# A minibinder against a DUF3168 domain-containing protein

The surface covered by the binder lay across several strands and the adjoining loops of the target, a DUF3168 domain-containing protein from Bacilli. It mixed aromatic and aliphatic side chains with polar and charged ones.

Target sequence: MQITRKQLIDLIKTAGFPVYRDLAPTDAVYPYVRYQFVDETMKRSSNGVAKYFPQYQISLFTKGVETDMYKITDILNKNKIPHSQIDGIPGSENDELVTHFFIYVRCIR

Starting binder, 72 residues: RNLADEVAYVEAEVVRRDGSAPRPVFLLERREADRLAARAGADFDAFAELLARGRATIDLPGFTLNFRRLRR

Computed backbone of the complex, before any changes:
Amino acid sequence: MQITRKQLIDLIKTAGFPVYRDLAPTDAVYPYVRYQFVDETMKRSSNGVAKYFPQYQISLFTKGVETDMYKITDILNKNKIPHSQIDGIPGSENDELVTHFFIYVRCIR
Amino acid sequence: RNLADEVAYVEAEVVRRDGSAPRPVFLLERREADRLAARAGADFDAFAELLARGRATIDLPGFTLNFRRLRR
């Protein structure tokens, strides 16, 4: 399914986490979502019309486990929106585990 | 000003020991760098210096983060 950036972000917001573009506030409360533009591909149709496909990284920062990320990917799957596999990077803040889960989603503009 | 505070975009690569394909990840926030340094037990000044030069490696249980680019 082809989805715009705005449609994608509006859907992700229904998961109930705060969502920030590029930079979260330094006092952002876990869990929160951050997204950023990664790249954009172009495809031309046989009639010469170009279509542009920006890709976004969707990041969830949480003290919880992968089921927090499932709240996002379940919404995408119910809406038939393709996404990359989930990956996670453990970190530490004030002696507590904080995990960065992320996926990639290709949009249309 | 701290060099890590100037990082607006860091491309890194998650390399797992199970032989799976490396995964790119893009990191933008100083808080992210702090969390990774704290998890790794790394010297922050040394870590920030390597990030400013576009190359750093953080070893974690089960995988490695290879930082390959620094954009400002």
């Amino acid at each position: 399914m082809q989805i715009t950036r705005k449609q994608l972000i509006d859907l992700i917001k229904t998961a109930g986490f705060p969502v920030y573009r590029d930079l979260a506030p330094t006092d952002a409360v876990y869990p929160y979502v951050r997204y950023q533009f990664v790249d954009e591909t172009m495809k031309r149709s046989s009639n010469g019309v170009a279509k542009y496909f920006p890709q976004y990284q969707i990041s969830l920062f949480t003290k919880g486990v992968e089921t927090d990320m499932y709240k996002i990917t379940d919404i995408l799957n119910k809406n038939k929106i393709p996404h990359s596999q989930i990956d996670g990077i453990p970190g530490s803040e004030n002696d507590e585990l904080v995990t960065h889960f992320f996926i990639y989603v290709r949009c249309i503009r | 000003r701290n060099l890590a505070d100037e990082v607006a975009y860091v491309e890194a690569e998650v390399v797992r020991r199970d032989g799976s394909a490396p995964r790119p990840v893009f990191l933008l926030e100083r808080r992210e760098a702090d969390r990774l340094a704290a998890r790794a037990g790394a010297d922050f000044d040394a870590f920030a210096e390597l990030l400013a030069r576009g190359r750093a490696t953080i070893d974690l249980p089960g995988f490695t983060l290879n930082f390959r680019r620094l954009r400002r």

All structures and outcomes here were computed, and none was confirmed by experiment. Each mutant was made from, and compared with, the best design up to that point, called the parent sequence. The first parent sequence was the starting binder, which could not be placed reliably on the target. Residues belong to the binder unless marked as the target's.

## 1. Y9W

For the binder in complex with the target, Y9W was predicted to be an affinity-reducing change. It put a larger aromatic ring in the first strand and removed the tyrosine hydroxyl. Neither version had a dependable position on the target, so no contact could explain the result. The replacement was not kept.

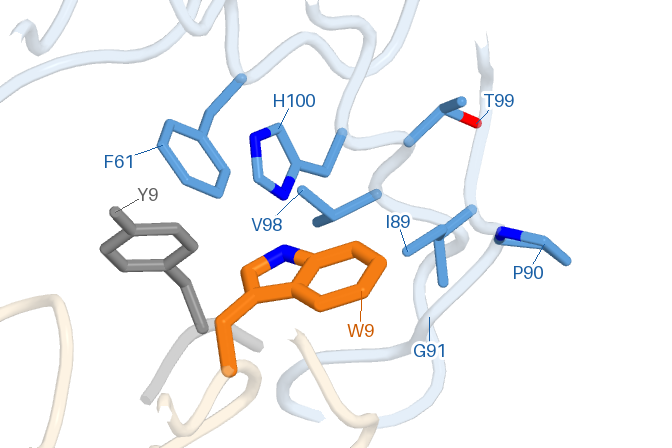
Y9W near target F61, I89, P90 and V98, with the old binder overlaid on the new pose, the old side chain in gray, the new one in orange and target residues in blue. Here and below, any dashes link polar atoms that lie close in one sampled model; some don't hold up in repeat predictions, and the text doesn't count them.

## 2. E29A/R31Q

In the predictions, E29A/R31Q appeared to compromise binding. The pair removed a negative charge from a loop and a positive charge from the first helix. The binder's placement remained uncertain, and the effects of the two replacements could not be separated. E29 and R31 both stayed.

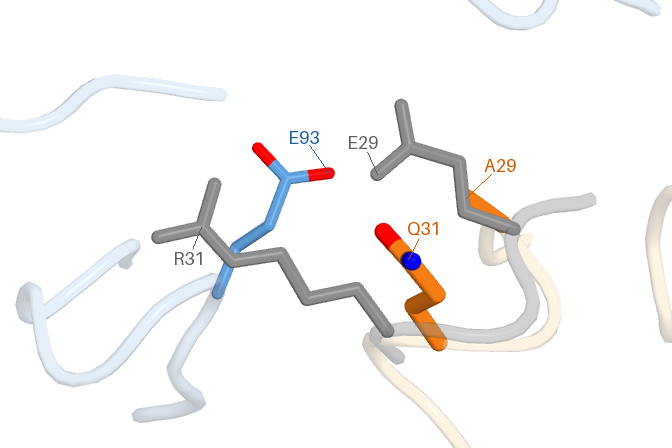
E29A/R31Q with target E93, the old binder superposed on the new pose.

## 3. E32D

E32D left predicted affinity diminished versus the parent sequence. This replacement in the first helix kept the negative charge but shortened the side chain by one methylene group. With no trustworthy pose before or after, the loss had no structural explanation, and the mutant was set aside.

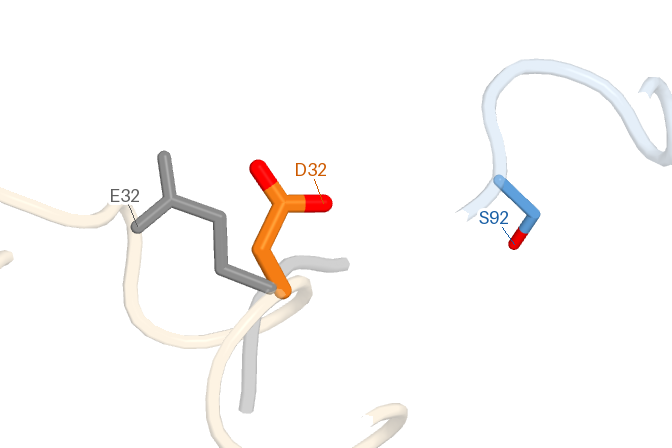
E32D with target S92, the old binder superposed on the new pose.

## 4. F63Y

Introduced into this binder, F63Y was a roughly neutral change for predicted binding. It added a hydroxyl to an aromatic ring in the fourth strand. The complex was still too poorly defined to show whether that group had a partner, and the starting binder remained the parent sequence.

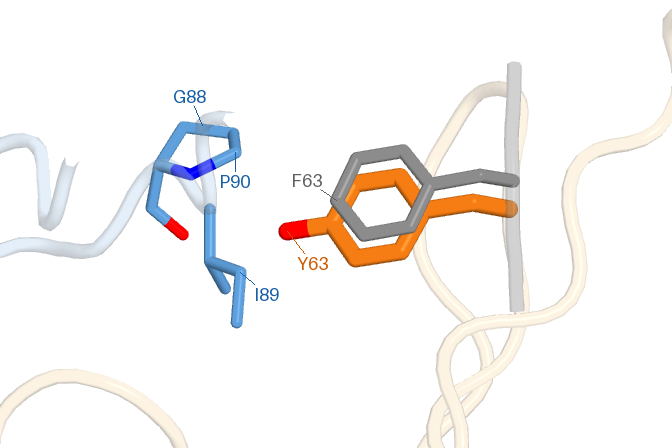
F63Y beside target G88, I89 and P90.

## 5. Y9W/P22A/P24Y/E32D

Following Y9W/P22A/P24Y/E32D, the binder's modelled affinity for the target increased greatly, and a well-defined complex emerged. In the second strand, Y24 lay against target D87, F102 and Y104 and formed a hydrogen bond to that aspartate, while A22 made no consistent contact. W9 rested on target V38. From the first helix, D32 formed a salt bridge with target R34 and touched target F61.

Tyrosine plausibly suited its patch because it offered a ring to the aromatic residues and a hydrogen-bond donor to the acid. Removing the prolines may also have helped the second strand, since proline lacks the backbone NH used in strand pairing. No single replacement could be credited, however, and Y9W and E32D had each been unfavorable alone. All four were carried forward in the new parent sequence.

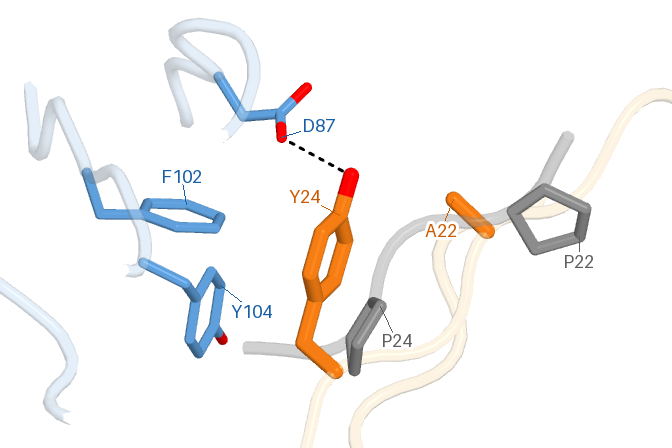
P22A and P24Y with target D87, F102 and Y104.

## 6. R31V

R31V seemed to hurt predicted binding severely. From the first helix, R31 had formed hydrogen bonds to target Y30 and the backbone of target T26, along with a salt bridge to target E93. With valine there, the binder no longer had a reliable pose. A short, nonpolar side chain can supply none of those interactions, which probably accounted for the loss, and valine's low helix propensity may have added to it. R31 was retained.

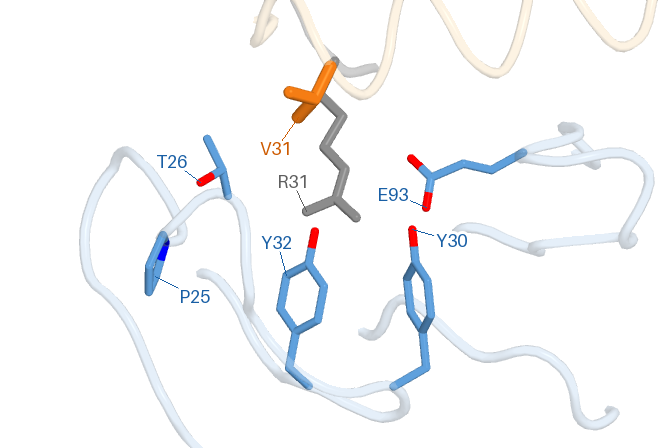
R31V with target T26, Y30, Y32 and E93, the mutant superposed on the earlier design's pose.

## 7. L51R

In the modelled complex, L51R was probably an affinity-reducing change. It exchanged a hydrophobic side chain in the second helix for a long, positively charged one. Neither residue engaged the target consistently, so the contacts did not explain the apparent loss. The parent sequence was unchanged.

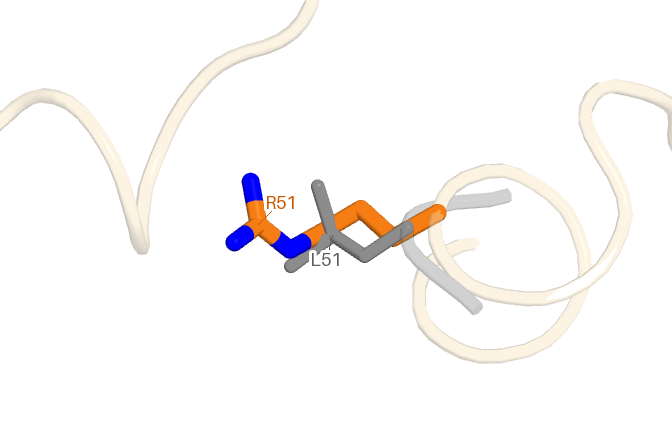
L51R, with no target residue near enough to be drawn.

## 8. F47L/F63Y

By the computed comparison, F47L/F63Y appeared to boost binding. F63 had rested against target I89 and P90. Y63 kept that packing and added a hydrogen bond to the backbone of target P90. Position 47, in the second helix, had no persistent contact with the target as either residue.

Other parts of the interface shifted too. W9 gained contact with target Q36 and F37, F26 traded target Q57 for target I89, and L27 lost its backbone hydrogen bond to target Q36. The new hydroxyl offered a plausible reason for the gain, but F63Y had been about neutral in the starting binder and was not separated from F47L here. Both replacements were carried forward.

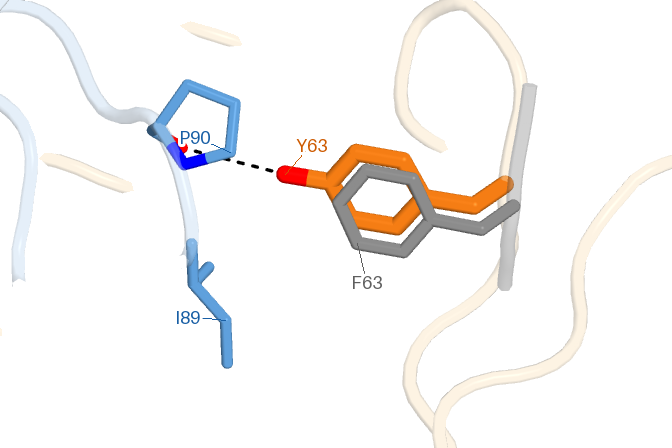
F63Y with target I89 and P90.

## 9. A46P

With A46P, predicted affinity improved over the parent sequence. Neither alanine nor proline at this second-helix position made lasting contact with the target, and elsewhere V7 lost its packing against target L23. The contacts therefore did not account for the gain. Proline restricts the backbone and might have altered how the helix sat within the binder, though that was conjecture. A46P joined the parent sequence.

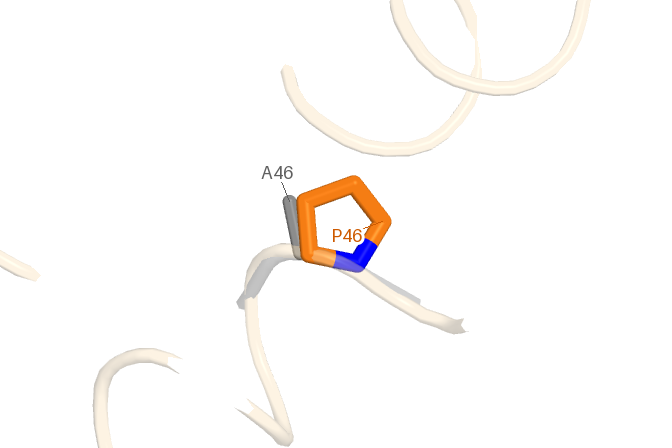
A46P, with no target residue within drawing range.

## 10. L51R

Introduced into the updated parent sequence, L51R was an improvement for predicted binding. Position 51 again had no regular partner on the target, and the loss of contact between W9 and target F37 offered no explanation. The same replacement had probably been unfavorable before F47L, F63Y and A46P were present. Two of those lay in the same helix, suggesting that its effect depended on its surroundings within the binder. This time it was kept.

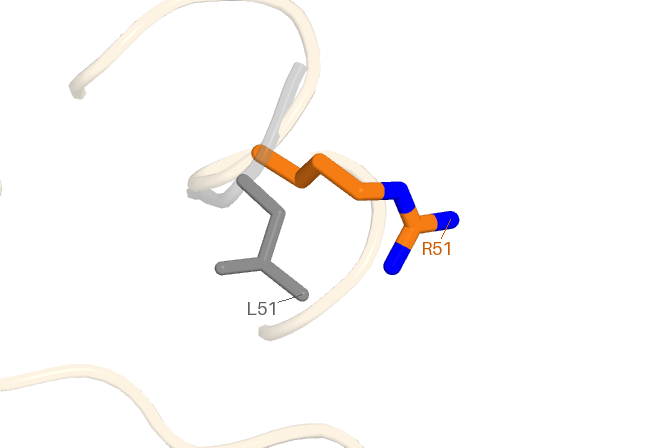
L51R, shown without target residues because none lay close enough.

## 11. V25A/R72I

Following V25A/R72I, computed affinity decreased relative to the parent sequence. In the second strand, V25 had packed against target V38 and made a backbone hydrogen bond to target Y104. Alanine kept that bond and added another to target Q57, but lost the packing. At the binder's C terminus, isoleucine lost the hydrogen bond that R72 had made to the backbone of target V38.

W9 picked up contact with target V38, but the new interactions apparently did not make up for the old ones. Either replacement could have been responsible, and neither was kept.

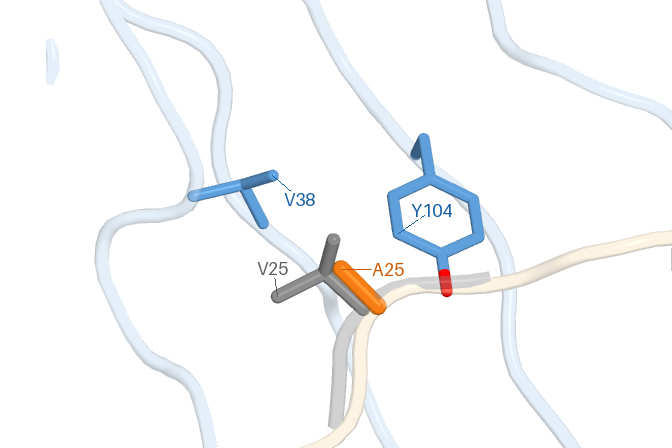
V25A with target V38 and Y104.

## 12. W9L

W9L seemed to hurt modelled binding badly. The tryptophan had lain against target Q36, whereas leucine found no consistent contact. R72 also lost its hydrogen bond to the backbone of target V38, although L27 regained a backbone hydrogen bond to target Q36. Hydrophobicity alone thus seemed insufficient at position 9, where the reach and broad face of the indole ring probably mattered. W9 stayed.

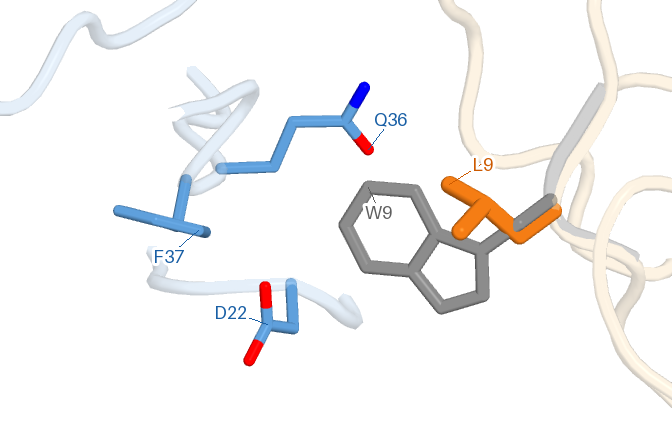
W9L with target D22, Q36 and F37.

## 13. W9N

For the binder in complex with the target, W9N was computed to be an affinity-reducing change. The small polar side chain also failed to maintain contact with target Q36. V25 and L27 gained backbone hydrogen bonds to target Q57 and Q36, respectively, while L27 stopped packing on the latter.

The setback was less severe than with leucine, which again argued against a simple need for hydrophobicity. Tryptophan's advantage seemed to depend on this pose, since it had fared worse than tyrosine in the starting binder. The mutant was dropped.

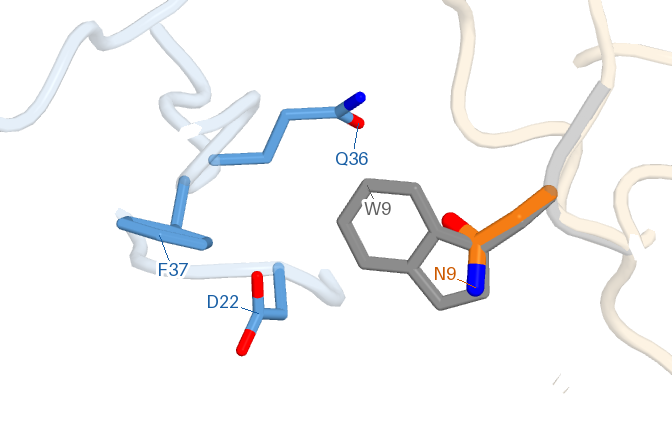
W9N with target D22, Q36 and F37.

## 14. R35A

In the predictions, R35A appeared to compromise binding severely. From the first helix, R35 had formed hydrogen bonds to target Y30 and Y32 and lain against target F61, S92 and V98. Its backbone had also bonded to that of target S92. It did all this despite sitting near the like charge of target R34.

With alanine, the binder could no longer be placed with confidence. Losing both the polar tip and the long stem of arginine probably removed an anchor, and R35 was retained.

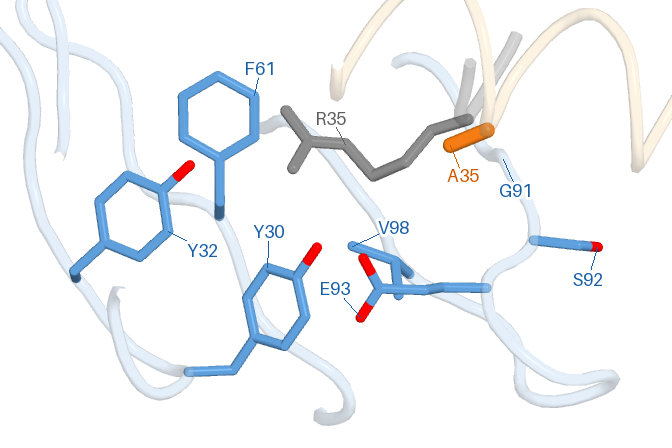
R35A with target Y30, Y32, F61, S92 and V98.

## 15. R35M

R35M left predicted affinity greatly diminished versus the parent sequence. Methionine packed against target F61, G91, S92 and V98 and preserved the backbone bond with target S92, but the hydrogen bonds to target Y30 and Y32 disappeared. Nearby, R31 lost its bond to the backbone of target T26, and D32 gained contact with target F61.

This mutant largely separated arginine's two roles. The packing survived and the like charge beside target R34 was gone, yet the loss was still large, which pointed to the guanidinium group's bonds with the target tyrosines as important. The replacement was not adopted.

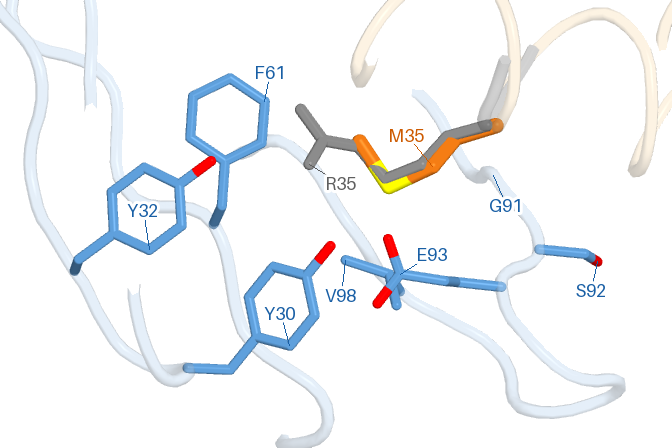
R35M with target Y30, Y32, F61, G91, S92 and V98.

## 16. Y24A

Introduced into this binder, Y24A was a major setback for predicted binding. Alanine lost both the hydrogen bond and the packing with target D87, and it only grazed target F102 and Y104. Farther away, E29 stopped packing against target R34, as did R35 against target S92. The tyrosine therefore seemed both to cover the aromatic patch and to help seat the rest of the binder. Y24 was kept.

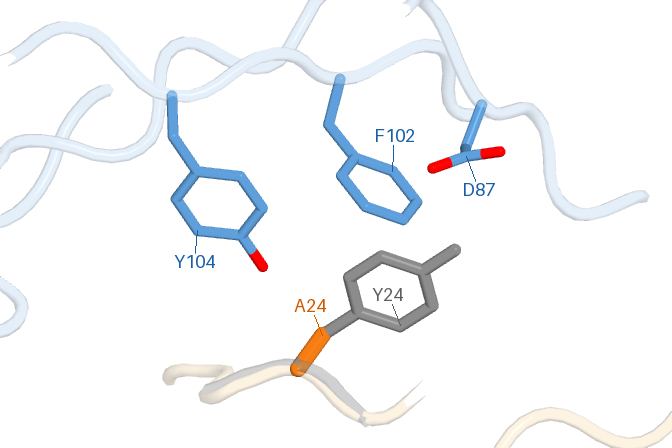
Y24A with target D87, F102 and Y104.

## 17. N2S/Y24H/D32Q/T57V

Following N2S/Y24H/D32Q/T57V, expected affinity decreased relative to the parent sequence. H24 still lay against target F102 and Y104 and formed a hydrogen bond to the latter, but it lost contact with target D87. Q32 exchanged the salt bridge for hydrogen bonds to target R34 and H100 and packing on target F61. Position 2, in a loop, and position 57, in the third strand, had no stable target contact before or after.

The backbone of V25 switched from target Y104 to target Q36 and Q57. L27 traded packing on target Q36 for a backbone hydrogen bond, and E29 lost its packing on target R34. Losing the contact with target D87 or the salt bridge may have caused the decline, but no replacement was isolated. None was carried forward.

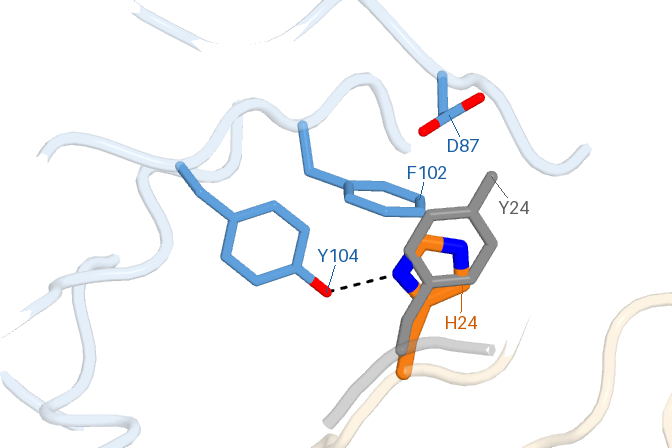
Y24H with target D87, F102 and Y104.

## The resulting design

The best design overall was mutant 10, which carried Y9W/P22A/P24Y/E32D/A46P/F47L/L51R/F63Y. It had a confidently modelled interface and was predicted to bind far better than the starting binder.

Final sequence: RNLADEVAWVEAEVVRRDGSAARYVFLLERRDADRLAARAGADFDPLAELRARGRATIDLPGYTLNFRRLRR

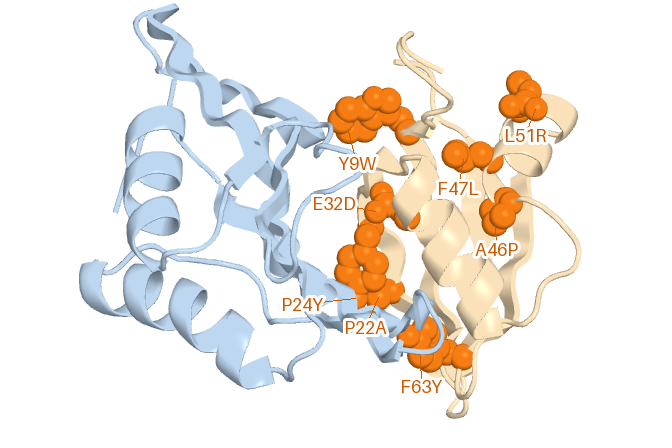
The whole final complex, with the target in pale blue, the binder in pale orange and the side chains that differ from the start as orange spheres.

## What this target wanted from a binder

The predictions favored arginines at positions 31 and 35 of the first helix. R31 reached target Y30, target E93 and the backbone of a target loop, while R35 combined packing with hydrogen bonds to target Y30 and Y32. The acidic E29 and D32 paired with target R34, though neither was tested alone in the defined complex.

On the strands, the predictions favored large aromatic side chains: tyrosine at 24 against target D87, F102 and Y104, and tryptophan at 9 against target Q36. With less direct evidence, they supported tyrosine at 63 beside target I89 and P90, and hydrophobic residues at 25 to 27. P46 and R51 helped without steady target contact, the latter only in the later background.

They disfavored shrinking the side chain at 9 or 24 and placing nonpolar residues at 31 or 35, even a methionine that preserved the packing.